# Side-chain substitutions in a nanobody against a *Rhizobium* DUF6894 protein

The target was a DUF6894 domain-containing protein from *Rhizobium*.

Target sequence: MSKFYFKTNDNDGTWPGDSSFEFPTLMTAIEQAKKVLAEMAMDGIPDGNGRELSVEVENNDHQAVVVVSLVLNVEYMAPS

Starting nanobody, numbered sequentially along the chain: EVQLVESGGGLVQAGGSLRLSCVASGIILRYGLKAWYRQPPGNERDWVATIRKRTINYADSVKGRFTVSRDNAKNTLYLQMNSLEPEDTATYYCWDKMNDIWGQGTLVTVSS

Predicted structure:
């Protein structure tokens, strides 16, 4: 088991990961970070074109090792 | 490990109040849909309340008497129960939709 921290960035701001989460591997921590990101999106998609939601996975030394993110892009297609 | 732990249940007289807590591990309670359910003795688990962000919905039977709140810094969900009635006697559970996990429950007994 290794300790990780999740720092999140949503439409309301950036929130530090105050509590550590324990996972057997970084890969399992990433899978949980993806679930958190999905919950963030269900609460509210990015509120502007090119804006993002993100979860930063930090190791026990508070160093960022992975970022998972969602970006909303709207592309208008013109008749050609 | 992903876990929810309820506490705060006990014996209370009708008209009394209790505050239940649900402490989360491996889940960030700030995000997604969380809920309180209750299971009266010998009956099915009934929905009590749902919270997502700032939107809270209550079952008709508890509306006006029960209040859900959340402390994101403590990663804890609360259920404040006022004006308790014997019909509120049940084991109370918190639930996280994304991971589909339940706590072990905390028993509330309301005596007349």
């Amino acid at each position: 088991m290794s300790k990780f921290y999740f720092k999140t960035n949503d439409n309301d701001g950036t929130w530090p990961g105050d509590s550590s989460f324990e996972f057997p591997t970084l890969m399992t921590a990433i899978e949980q970070a993806k679930k958190v990101l999905a919950e963030m999106a269900m609460d509210g998609i990015p509120d502007g074109n090119g804006r993002e939601l993100s979860v930063e996975v930090e190791n026990n030394d508070h160093q960022a090792v992975v970022v998972v993110s969602l970006v909303l892009n709207v592309e208008y297609m013109a008749p050609s | 490990e992903v876990q929810l732990v309820e506490s705060g249940g006990g014996l209370v007289q009708a008209g009394g109040s209790l505050r239940l807590s649900c402490v989360a591990s491996g889940i960030i309670l700030r995000y997604g849909l969380k809920a309180w359910y209750r299971q009266p003795p010998g009956n099915e688990r009934d929905w009590v309340a749902t919270i997502r962000k700032r939107t809270i919905n209550y079952a008709d039977s508890v509306k006006g008497r029960f209040t859900v709140s959340r402390d994101n810094a403590k990663n804890t969900l609360y259920l404040q129960m006022n004006s308790l009635e014997p019909e509120d006697t049940a084991t109370y559970y918190c639930w996280d939709k994304m991971n589909d996990i339940w706590g072990q429950g905390t028993l509330v007994t309301v005596s007349s």

All structures and changes in binding were computed, and none was measured experimentally.

## CDR3 and the centre of CDR1

In round 1, where Lys97Arg was made in the binder's CDR3, predicted affinity was essentially preserved. Lys97 had no consistent contact with the target, and arginine only grazed target Met42. Exchanging positive side chains at the margin apparently mattered little, and the starting design remained the current lead.

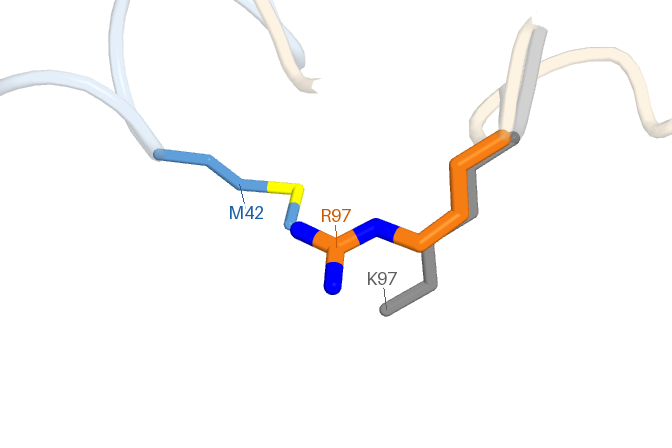
Lys97Arg beside target Met42, with the old side chain gray, the new one orange and the target residue blue. Here and below, any dashes link polar atoms that lie close in one sampled model; some don't hold up in repeat predictions, and the text doesn't count them.

Round 2 assessed Gly32Lys in CDR1, and the variant was predicted to bind far less strongly than the current lead. The glycine backbone had hydrogen-bonded to Asp43 in a target helix, whereas the lysine variant could not be placed reliably. So close an approach may leave no room for a side chain.

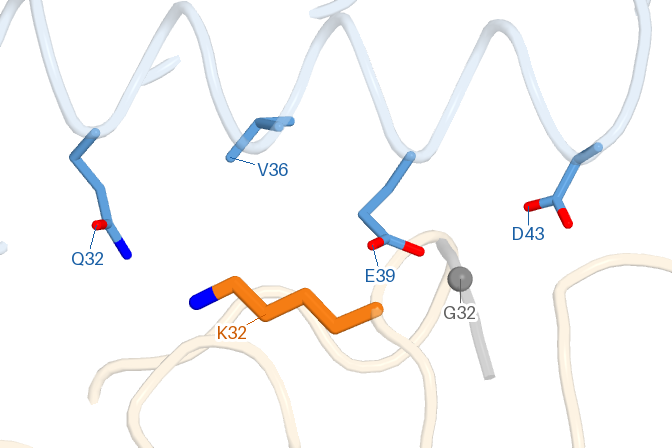
Gly32Lys with target Gln32, Val36, Glu39 and Asp43.

For Tyr31Phe, in round 3, the computed change in binding was a large decrease. This CDR1 tyrosine had hydrogen-bonded to the target's strand residues Thr8 and Asp10, lying against them and the helical Val36, Glu39 and Met40. Phenylalanine rested against target Thr8, Trp15, Val36 and Met40 but lacked those hydrogen bonds. Despite new contacts elsewhere, the backbone bonds of binder Glu1, Gly26 and Gly32 also disappeared, suggesting that the hydroxyl helped align the wider interface.

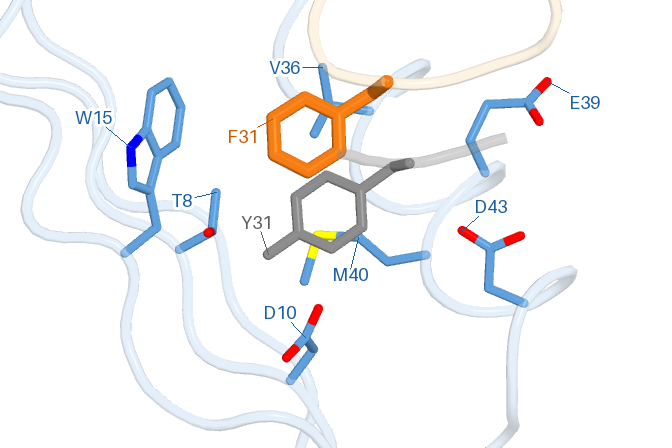
Tyr31Phe with target Thr8, Asp10, Trp15, Val36 and Met40.

What Tyr31Gln did in round 4 was reduce predicted binding sharply. No dependable binding geometry emerged. Glutamine can form hydrogen bonds, but probably could not replace the ring's packing between strand and helix.

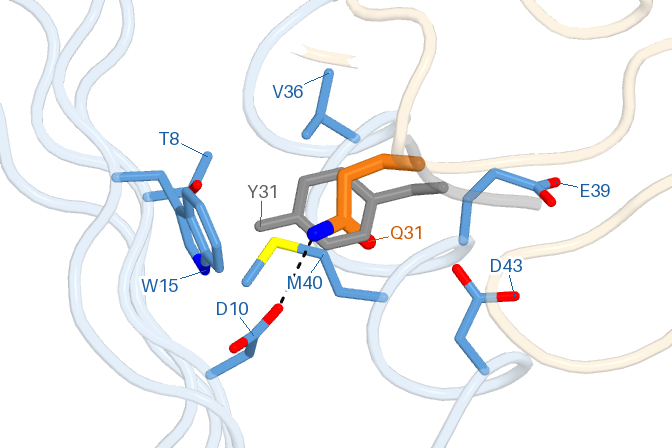
Tyr31Gln with target Thr8, Asp10, Val36, Glu39 and Met40.

Met98Ala, in CDR3, amounted to a predicted gain for binding in round 5 and gave the new current lead. Methionine had lain along target Lys35, Ala38 and Glu39, while alanine reached only Glu39. However, binder Val2 now packed against target Gln32, and binder Asn99 hydrogen-bonded to it, which may have outweighed the lost packing.

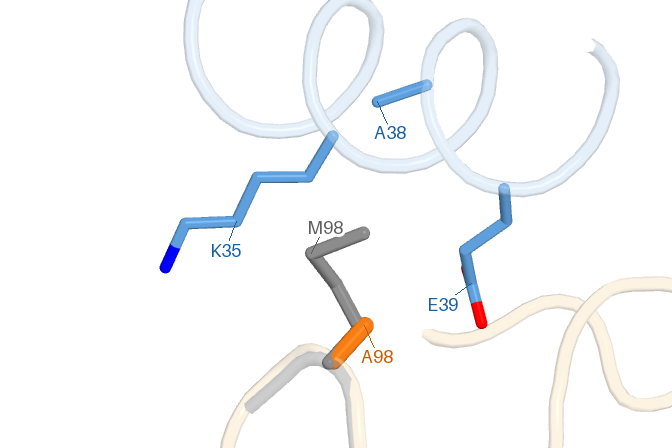
Met98Ala with target Lys35, Ala38 and Glu39.

## The loops facing the target's strands and helix

Where Arg30Val and Tyr31Glu were made together in CDR1, in round 6, predicted affinity fell steeply. Arg30 had leaned on target Trp15 and Tyr31 had bridged strand and helix, but the variant had no reliable placement. Glutamate may have been repelled by target Asp10 and Glu39, although its effect could not be separated from that of valine.

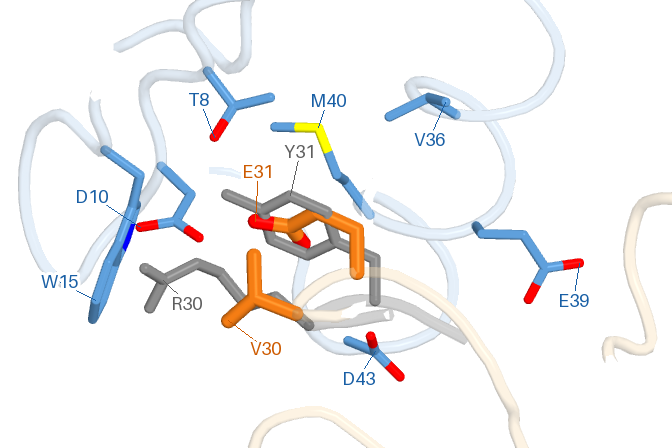
Arg30Val and Tyr31Glu with target Thr8, Asp10, Trp15 and Glu39.

Round 7 assessed Gly26Arg with Gly32Ser, both in CDR1, and modelled binding was much weaker than for the current lead. The glycine backbones had bonded to target Gln32 and Asp43, respectively, and without them the complex became uncertain. Given round 2, losing Gly32 could have sufficed, so the tolerance of binder position 26 remained unknown.

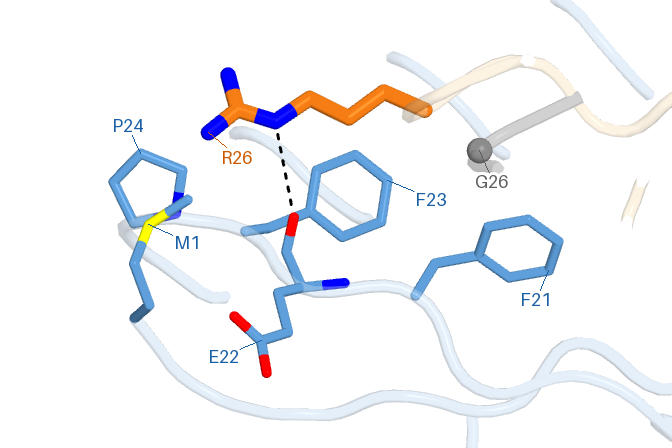
Gly26Arg with target Met1, Phe21, Glu22, Phe23 and Pro24.

For Gly32Asp, in round 8, the predicted change in binding was a large decrease. No trustworthy arrangement replaced the one that had held the binder's backbone against target Asp43. Charge repulsion was plausible, but lysine had fared similarly, pointing instead to a need for glycine's small size or backbone freedom.

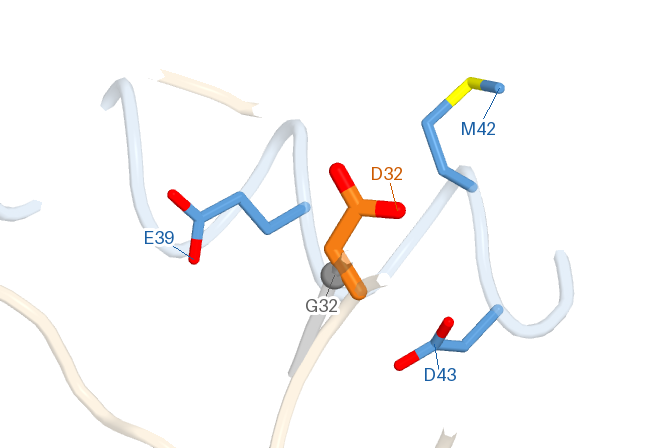
Gly32Asp with target Glu39, Met42 and Asp43.

The effect of Ala98Pro in round 9 was to reduce predicted binding. Proline still met target Glu39, but binder Lys34 lost its salt bridge to that residue. The contact of binder Val2 with target Gln32 also went, as did a hydrogen bond from binder Arg52 to the target's Met42 backbone. Proline's rigid ring may have distorted CDR3.

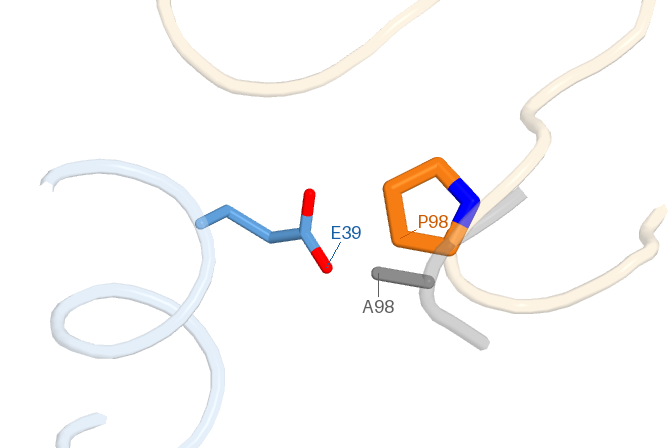
Ala98Pro beside target Glu39.

In round 10, the CDR1 pair Ile27Gln and Tyr31Trp represented a predicted loss for binding. Tryptophan kept the packing against target Thr8, Val36 and Met40, but not tyrosine's hydrogen bonds. The nanobody shifted, and its residue 27 went from skimming target Phe21 and Gln32 to skimming Trp15, Pro16 and Asp18. Binder Val2 left target Gln32 for Ser19 and Ser20, while binder Gly26 and Ile28 lost contact with target Gln32 and Phe6, respectively. The larger ring may have forced this movement, but neither substitution was tested alone.

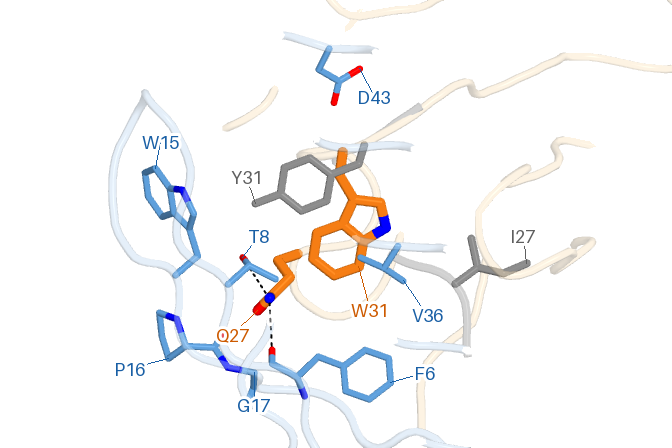
Ile27Gln and Tyr31Trp with target Phe6, Thr8, Trp15, Pro16 and Val36.

## CDR1 and its neighbouring contacts

Where Ile28Leu was made in CDR1, in round 11, predicted affinity climbed, and the substitution joined Met98Ala in the current lead. Isoleucine had sat against target Phe6, Phe21 and Val36. Leucine retained only the phenylalanines, and binder Arg52 lost its bond to the target's Met42 backbone. Leucine's shape might suit this aromatic patch, but the contacts did not explain the gain.

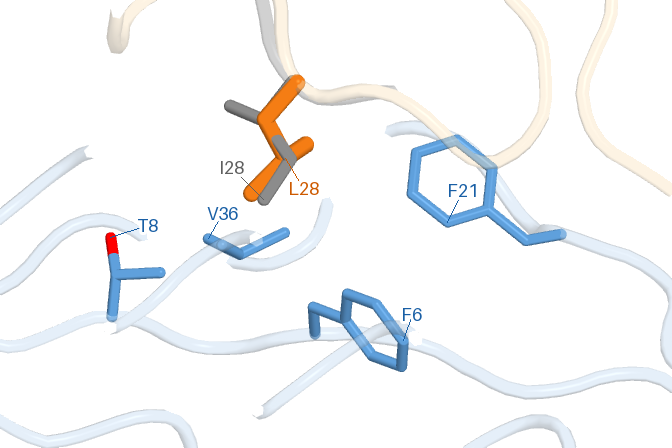
Ile28Leu with target Phe6, Thr8, Phe21 and Val36.

Round 12 assessed Tyr31Gln in this new background, and the variant was expected to bind far less strongly than the current lead. Its position on the target was again unresolved, so the accepted substitutions apparently could not compensate for tyrosine's bonds and packing.

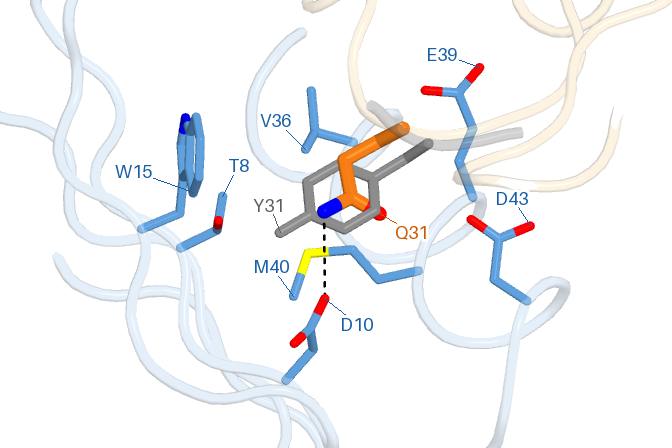
Tyr31Gln with target Thr8, Asp10, Trp15, Val36 and Met40.

For Tyr31Arg with Leu33Ile, in round 13, the computed change in binding was a steep decrease. The variant could not be positioned with confidence. Leu33, also in CDR1, had only brushed target Glu39, making the removal of tyrosine from between strand and helix the likelier cause.

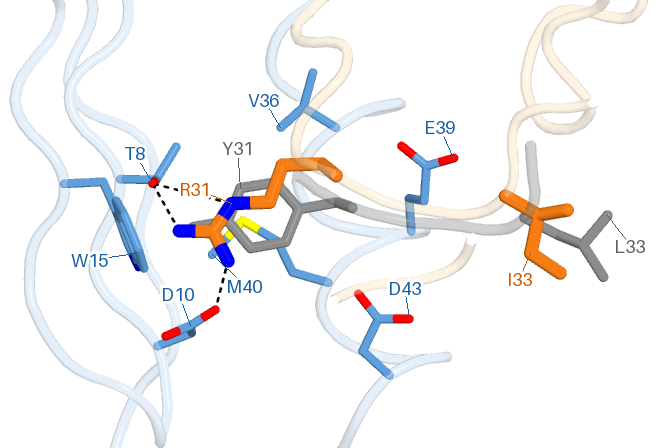
Tyr31Arg and Leu33Ile with target Thr8, Asp10, Glu39 and Asp43.

What Ile27Glu and Gly32Asn did in round 14 was greatly reduce predicted binding. Ile27 had lightly touched target Phe21 and Gln32, and Gly32 had bonded to target Asp43, but the variant yielded no convincing complex. This fitted a requirement for glycine, without excluding a contribution from glutamate.

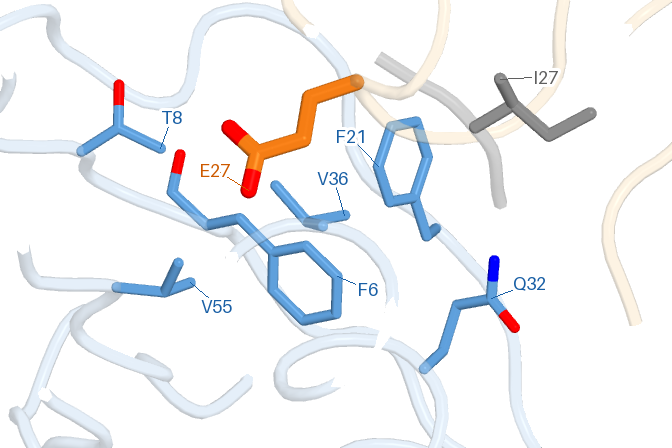
Ile27Glu, laid onto the earlier design's pose, with target Phe6, Phe21, Gln32 and Val36.

Leu33Ile alone, in round 15, was essentially neutral for predicted binding and was not retained. Either isomer merely grazed target Glu39, although binder Arg52 regained its bond to the target's Met42 backbone. The result implicated Tyr31Arg in the loss seen in round 13.

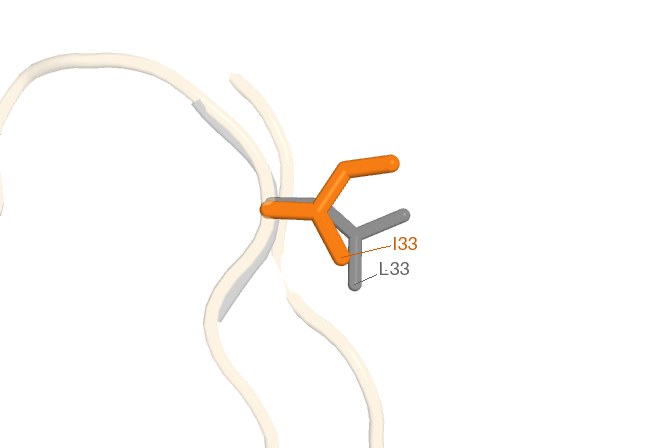
Leu33Ile, with no target residue close enough to be drawn.

Where Leu29Ile in CDR1 and Ala98Met in CDR3 were combined, in round 16, predicted affinity rose, and the variant became the current lead. Binder residue 29 made no persistent target contact in either form. The restored methionine again covered target Lys35, Ala38 and Glu39, and binder Lys53 gained a hydrogen bond to the target's Asp43 backbone. Since alanine had been favored in round 5, the preference at position 98 may depend on CDR1, or Ile29 may have acted indirectly. Neither substitution could be credited alone.

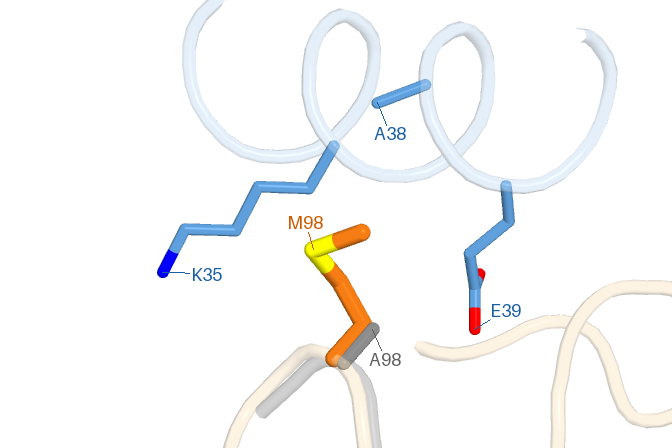
Ala98Met with target Lys35, Ala38 and Glu39.

## The interface as a whole

The round 16 design was the best overall and was predicted to bind far better than the start, with a confidently modelled interface. Because Met98 had been restored, it differed only by Ile28Leu and Leu29Ile.

Final nanobody sequence: EVQLVESGGGLVQAGGSLRLSCVASGILIRYGLKAWYRQPPGNERDWVATIRKRTINYADSVKGRFTVSRDNAKNTLYLQMNSLEPEDTATYYCWDKMNDIWGQGTLVTVSS

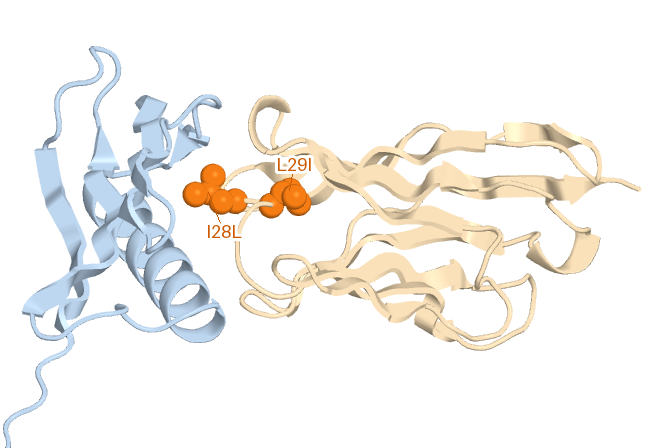
The final complex, with the target pale blue, the binder pale orange and the side chains changed by Ile28Leu and Leu29Ile as orange spheres.

Against this target, the predictions favored an interface carried by CDR1. Binder position 31 called for tyrosine, whose ring packed between strand and helix while its hydroxyl reached target Thr8 and Asp10. Position 32 called for glycine, with its backbone against target Asp43. Leucine was preferred to isoleucine at position 28, beside target Phe21.

Around this core, the best design kept binder Arg30 against target Trp15, and the basic Lys34, Arg52 and Lys53 facing the acidic target residues Glu39 and Asp43, though none was varied alone. Position 98 accommodated alanine or methionine, the latter accompanying Ile29 in the best design, while conservative substitutions at 33 and 97 mattered little. The predictions argued against proline at 98, any side chain at 32, and replacing Tyr31, even with another aromatic residue.